# A minibinder for a DUF7489 domain

The target is a DUF7489 domain-containing protein from Actinomycetes.

Target sequence: MFRSRRVNEDEEWEGVVDGKSRNMPDGSNLYHYLKVAFTDGKSRKIRVDGSLWNAVSEGDGIVKRAGSAPSKK

Starting binder: SEKEEKREFIKELREEFLNLLRKKGVSEELIREAEKGFKKIQKFYYKNEDISNDDPYESFENYYLRVLRKAQ

All structures and binding effects here are computed, not measured, and may be mistaken.

## The binder's helices and the target's Pro25 and Arg47

The first mutant, Phe9Tyr + Tyr45Asp, has a negative predicted effect relative to the starting binder, and no reliable pose emerges. In the starting design, Phe9 only grazes target Phe2, while Tyr45 rests on target Pro25. Aspartate probably covers a proline ring poorly, though either swap could be responsible.

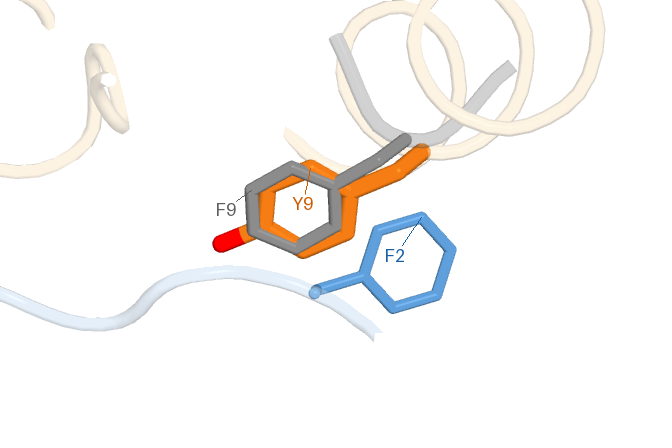
Phe9Tyr near target Phe2, overlaid on the earlier pose, with the old side chain gray, the new one orange and target residues blue. Each close-up shows one of several predicted models, with close polar atoms joined by dashes; the text follows the consensus of the predictions, so the two can differ.

For Lys6Arg, the predicted effect is neutral. This first-helix position keeps its charge and gives up only a faint touch on target Phe2. Small contact shifts elsewhere bring no net gain, and the starting design remains the current lead.

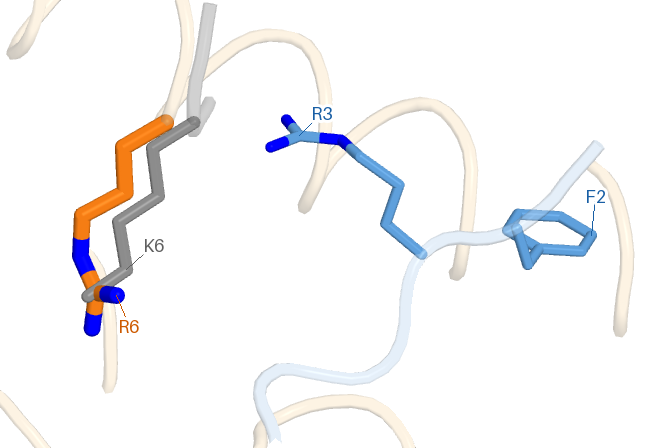
Lys6Arg with target Phe2 and Arg3.

Phe44Val + Glu58Ala has a strongly negative predicted effect, leaving the pose uncertain. In the current lead, Phe44 on the second helix lies against target Asn23, Pro25 and Tyr33, and Glu58 on the third forms a salt bridge with target Arg47. The swaps remove a broad ring and a complementary charge together, so their costs cannot be separated.

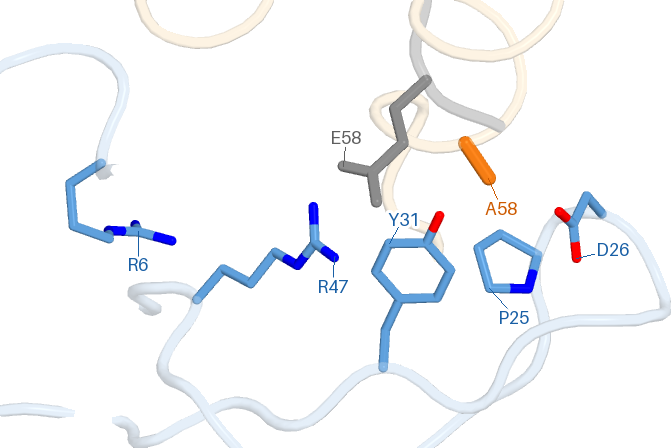
Glu58Ala with target Arg6, Pro25, Asp26, Tyr31 and Arg47.

With Glu2Asp + Glu58Val, the predicted effect is negative, and again no dependable pose is found. Binder Glu2 has no lasting contact to lose, so the likelier cause is that valine cannot pair with target Arg47.

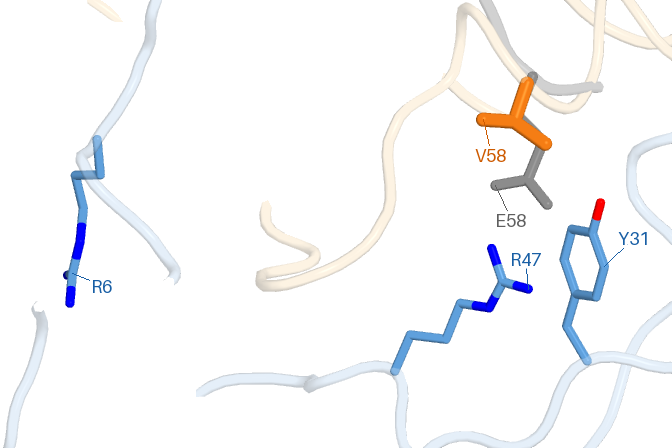
Glu58Val with target Arg6, Tyr31 and Arg47.

## The binder's loop and its flanking helices

Phe9Met + Ile51Phe is neutral in its predicted effect and is set aside. Met9 makes no stable contact, while Phe51, in the loop between the second and third helices, packs against target Tyr33 and Lys45 as isoleucine does. That site seems to accept a larger nonpolar group, although binder Ser52 loses its backbone hydrogen bond to target Lys45.

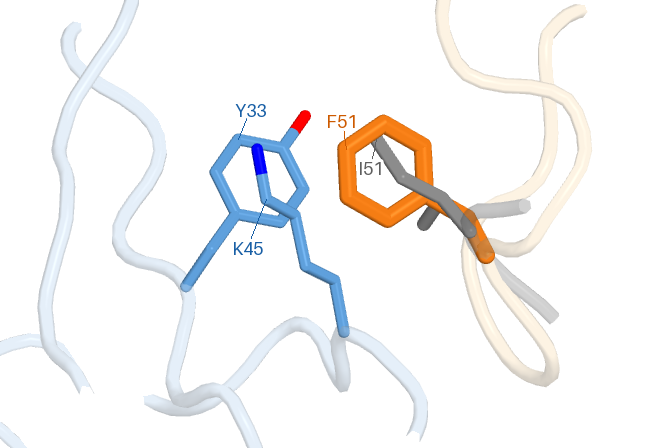
Ile51Phe with target Tyr33 and Lys45.

The predicted effect of Asn53Gln + Arg66Glu is negative, with no trustworthy pose. In the current lead, Asn53 packs against target Ile46 and Arg47 and hydrogen-bonds to the latter's backbone, while Arg66 hydrogen-bonds to target Gly27 and Ser28. Glutamine may overreach the first site, and glutamate cannot replace arginine as a hydrogen-bond donor at the second.

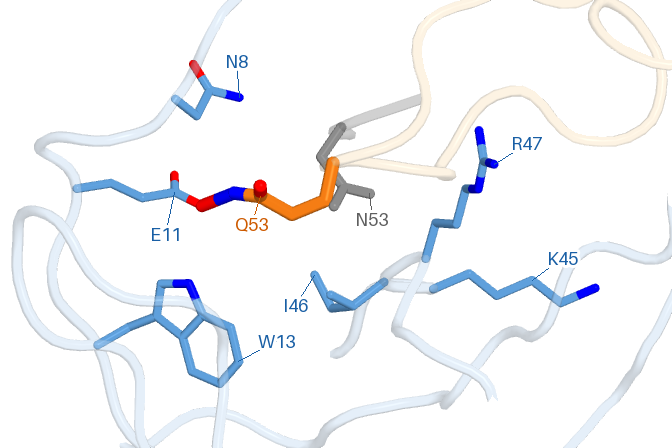
Asn53Gln with target Asn8, Glu11, Trp13, Lys45, Ile46 and Arg47.

Tyr57Ile leaves the prediction essentially unchanged. This third-helix position trades a glancing contact with target Arg5 for packing on target Phe2, which is not enough to displace the current lead.

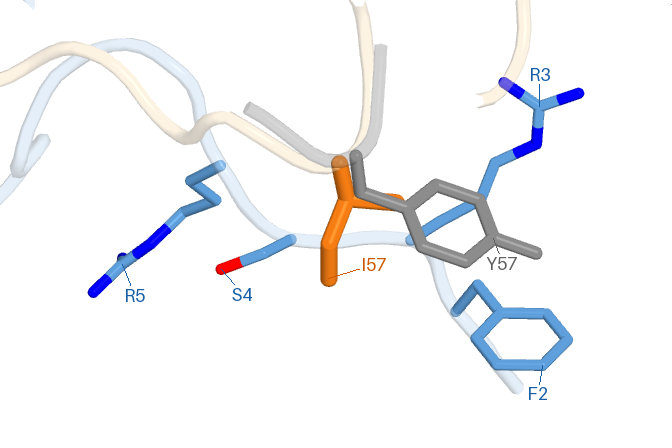
Tyr57Ile with target Phe2, Arg3, Ser4 and Arg5.

Phe9Tyr + Phe44Arg gives a strongly negative predicted effect and no credible pose. A flexible, charged arginine is probably a poor substitute for the ring that covers target Pro25 and Tyr33. However, Phe9Tyr has now appeared in two unfavorable mutants and may contribute.

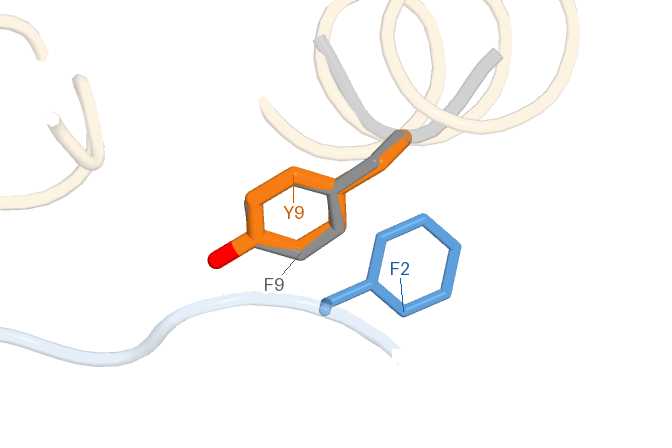
Phe9Tyr near target Phe2, superimposed on the earlier pose.

Glu2Ile has a neutral predicted effect and is not kept. Neither side chain holds on to the target from this end of the binder, and the loss of packing between binder Ile41 and target Asp26 carries no evident cost.

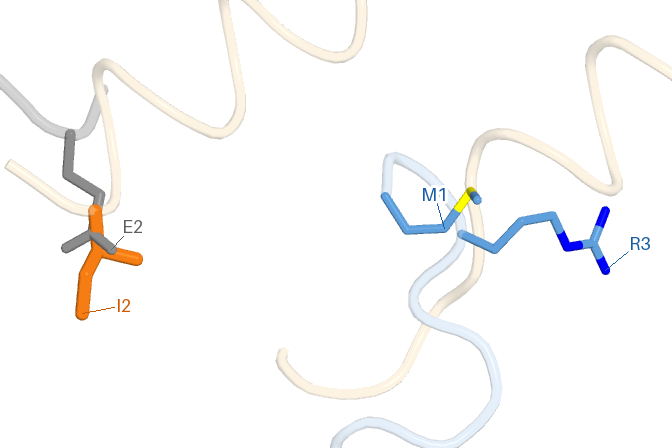
Glu2Ile with target Met1 and Arg3.

For Asp54Ile alone, the predicted effect is strongly negative, and the complex cannot be placed with confidence. Binder Asp54, in the loop, hydrogen-bonds to target Tyr33 and forms a salt bridge with target Arg47. Isoleucine can do neither, which suggests that this site needs a carboxylate.

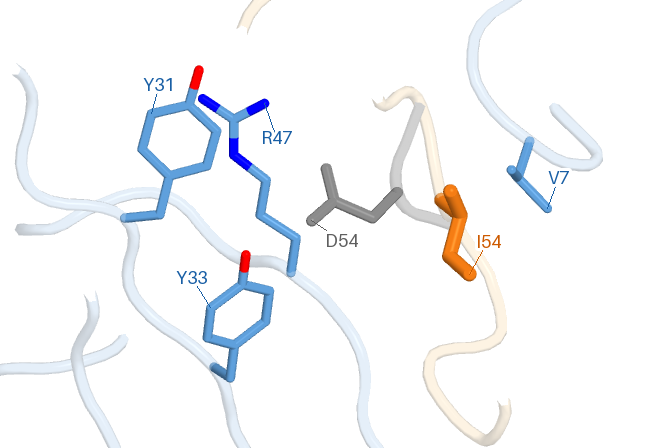
Asp54Ile with target Val7, Tyr31, Tyr33 and Arg47.

Asn48Ile + Ile51Tyr has a negative predicted effect, without a reliable pose. In the current lead's loop, Asn48 brushes target Lys45, and Ile51 packs on target Tyr33 and Lys45. Since phenylalanine is tolerated at 51, ring size is an unlikely explanation; the added hydroxyl or the loss of polar Asn48 may matter more.

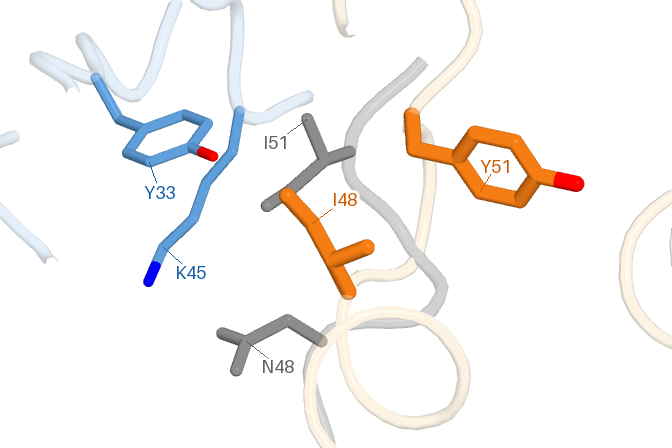
Asn48Ile + Ile51Tyr with target Tyr33 and Lys45.

## Nonpolar contacts with the target's Phe2, Pro25 and Tyr33

The predicted effect of Phe9Ala is positive, and this mutant becomes the current lead. Alanine gives up the marginal contact with target Phe2. Elsewhere, binder Asp54 gains packing on target Arg47 and binder Ile41 leaves target Asp26. The neutral Lys6Arg shows both shifts too, so the contacts do not explain the gain.

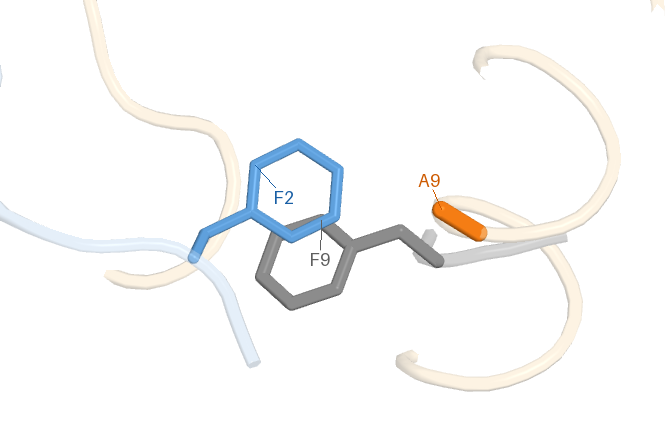
Phe9Ala with target Phe2.

On this new background, Tyr45Phe + Ile51Met has a strongly negative predicted effect, and the pose becomes uncertain. Both swaps look conservative, yet they alter the binder's packing on target Pro25, Tyr33 and Lys45 at once. The missing hydroxyl or methionine's greater flexibility could be to blame.

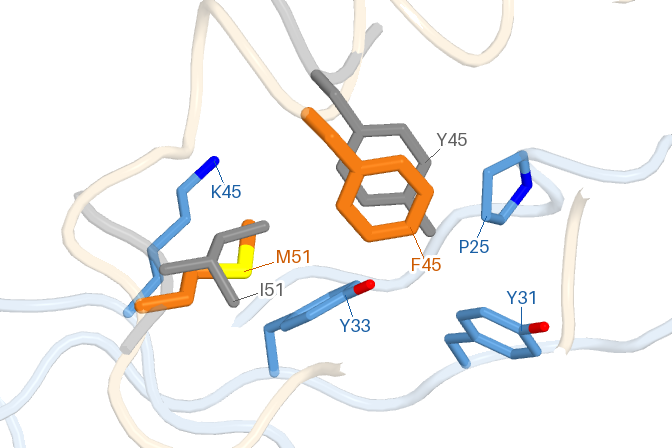
Tyr45Phe + Ile51Met with target Pro25, Tyr31, Tyr33 and Lys45.

## Around the target's Tyr31 and Asp26

Asp54Glu + Tyr63Phe has a strongly positive predicted effect, and both swaps join Ala9 in the current lead. Binder Glu54 keeps the interactions with target Tyr33 and Arg47 and, being one methylene longer, also packs on target Tyr31. Position 63 skims target Asp26 as before, while binder Arg66 loses its hydrogen bond to target Gly27. The added reach of Glu54 is the more plausible source of the gain, though it is not tested alone.

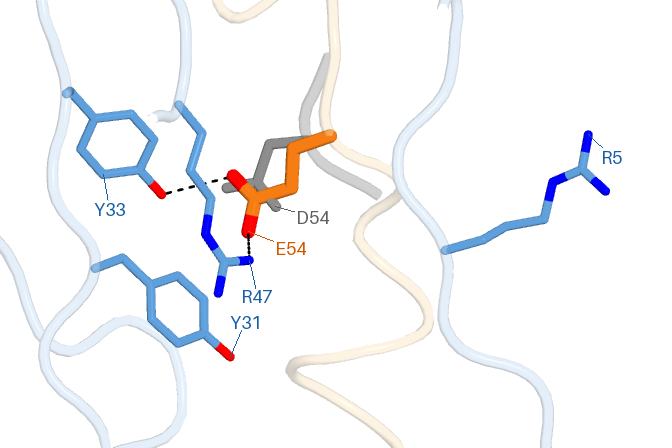
Asp54Glu with target Arg5, Tyr31, Tyr33 and Arg47.

With Phe63Met, the predicted effect is neutral, so Phe63 stays. Methionine packs more fully on target Asp26, but binder Ser59 loses packing on target Pro25 and Asp26, and binder Arg66 on target Gly27. These changes may offset one another.

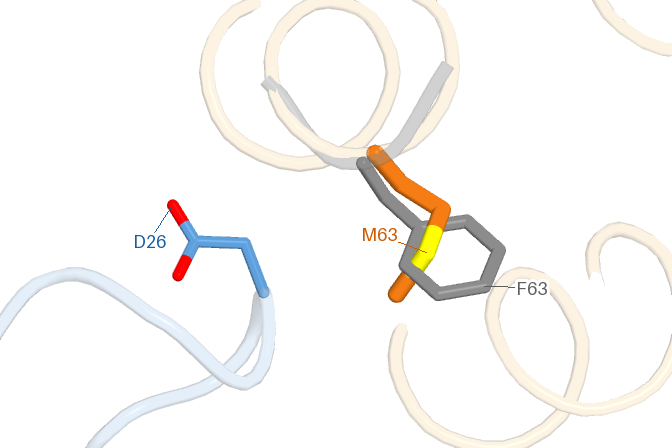
Phe63Met with target Asp26.

Glu54Asp + Tyr64Phe produces a strongly negative predicted effect. Binder Asp54 still engages target Tyr33 and Arg47 but no longer packs on target Tyr31, and binder Asp50 and Arg66 also lose packing. Position 64 has no persistent target contact with either ring. This strengthens the case for glutamate's length, although Tyr64Phe could act through the binder's fold.

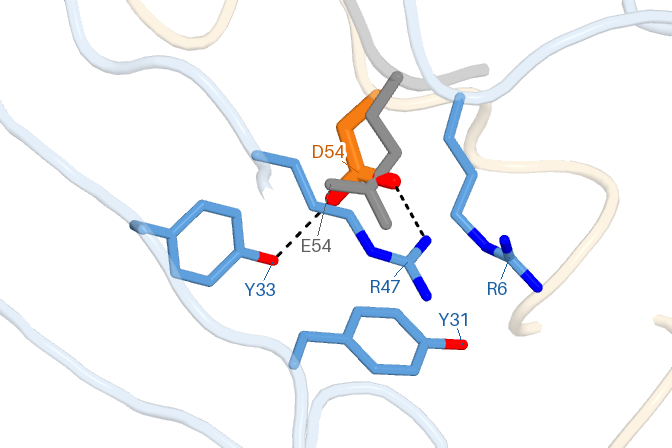
Glu54Asp with target Arg6, Tyr31, Tyr33 and Arg47.

The predicted effect of Glu54Leu + Asp55Glu is also strongly negative, and no convincing pose results. Binder Asp55 only lightly touches target Arg5 and Val7, whereas Glu54 supplies a hydrogen bond and a salt bridge. As with isoleucine, losing the carboxylate is the probable cause.

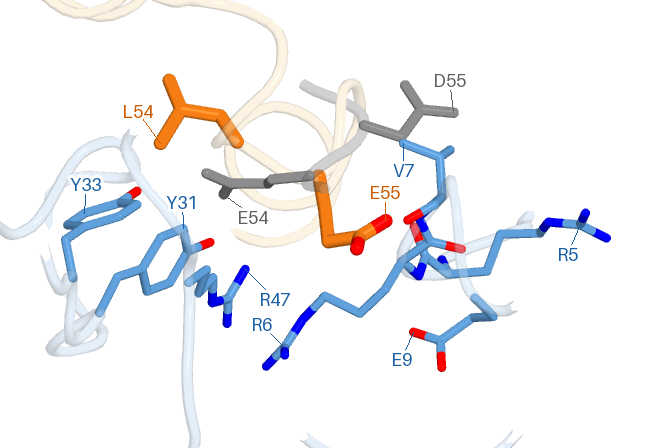
Glu54Leu + Asp55Glu, overlaid on the earlier pose, with target Arg5, Arg6, Val7, Glu9, Tyr31, Tyr33 and Arg47.

Tyr45Trp has a strongly negative predicted effect. The larger ring still rests on target Pro25, but contacts with target Tyr31 rearrange: binder Glu54 loses its packing and Ser59 its hydrogen bond, while Glu58 gains a hydrogen bond. Binder Arg66 also stops packing on target Gly27. Tryptophan seems to keep its own contact while disturbing others.

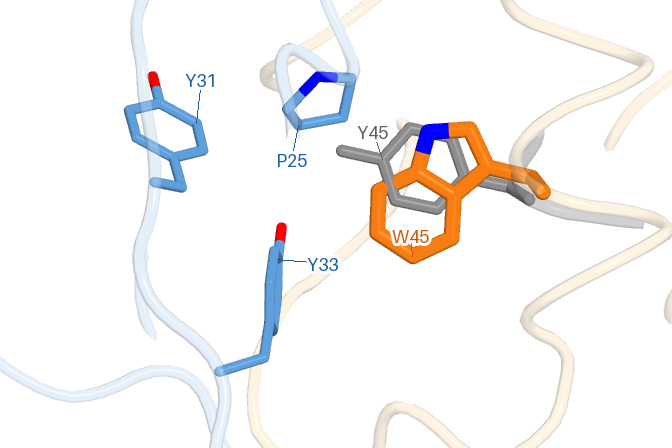
Tyr45Trp with target Pro25, Tyr31 and Tyr33.

## What the target asks of a binder

The best design carries Phe9Ala + Asp54Glu + Tyr63Phe. It is predicted to bind far better than the starting design, with a confidently modelled interface.

Final binder: SEKEEKREAIKELREEFLNLLRKKGVSEELIREAEKGFKKIQKFYYKNEDISNEDPYESFENFYLRVLRKAQ

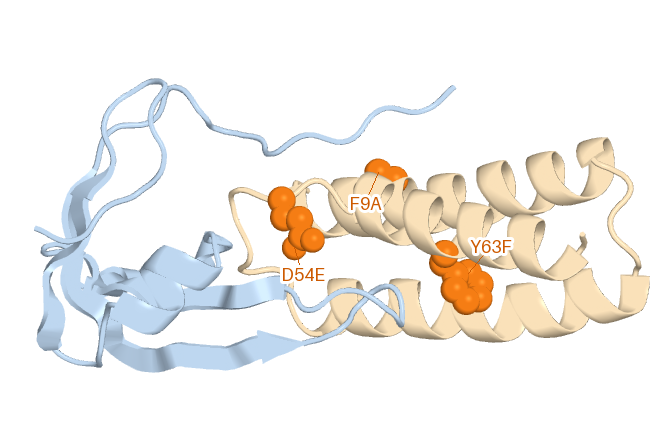
The final complex, with the target pale blue, the binder pale orange and side chains that differ from the start as orange spheres.

The predictions favor acidic side chains facing target Arg47, at binder positions 54 and 58. Glutamate appears best at 54, where it also reaches target Tyr31 and Tyr33. They favor Phe44 and Tyr45 over target Pro25, and isoleucine or phenylalanine at 51 against target Tyr33 and Lys45.

Polar contacts complete the modelled interface. Binder Asp50, Ser52 and Asn53 hydrogen-bond to the backbone of the target strand spanning Lys45 to Arg47, and Asp50 forms a salt bridge with target Lys35. Binder Ser59, Asn62 and Arg66 hydrogen-bond to target Tyr31, Asp26 and Ser28, respectively. Binder positions 2, 6, 57 and 63 tolerate some change, and alanine is preferred at 9.

The clearest things to avoid are a nonpolar residue at 54 and tryptophan at 45. On the weaker evidence of paired swaps, the predictions also argue against removing the ring at 44 or the charge at 58, replacing Tyr45 with aspartate or phenylalanine, and altering Asn53 and Arg66 together.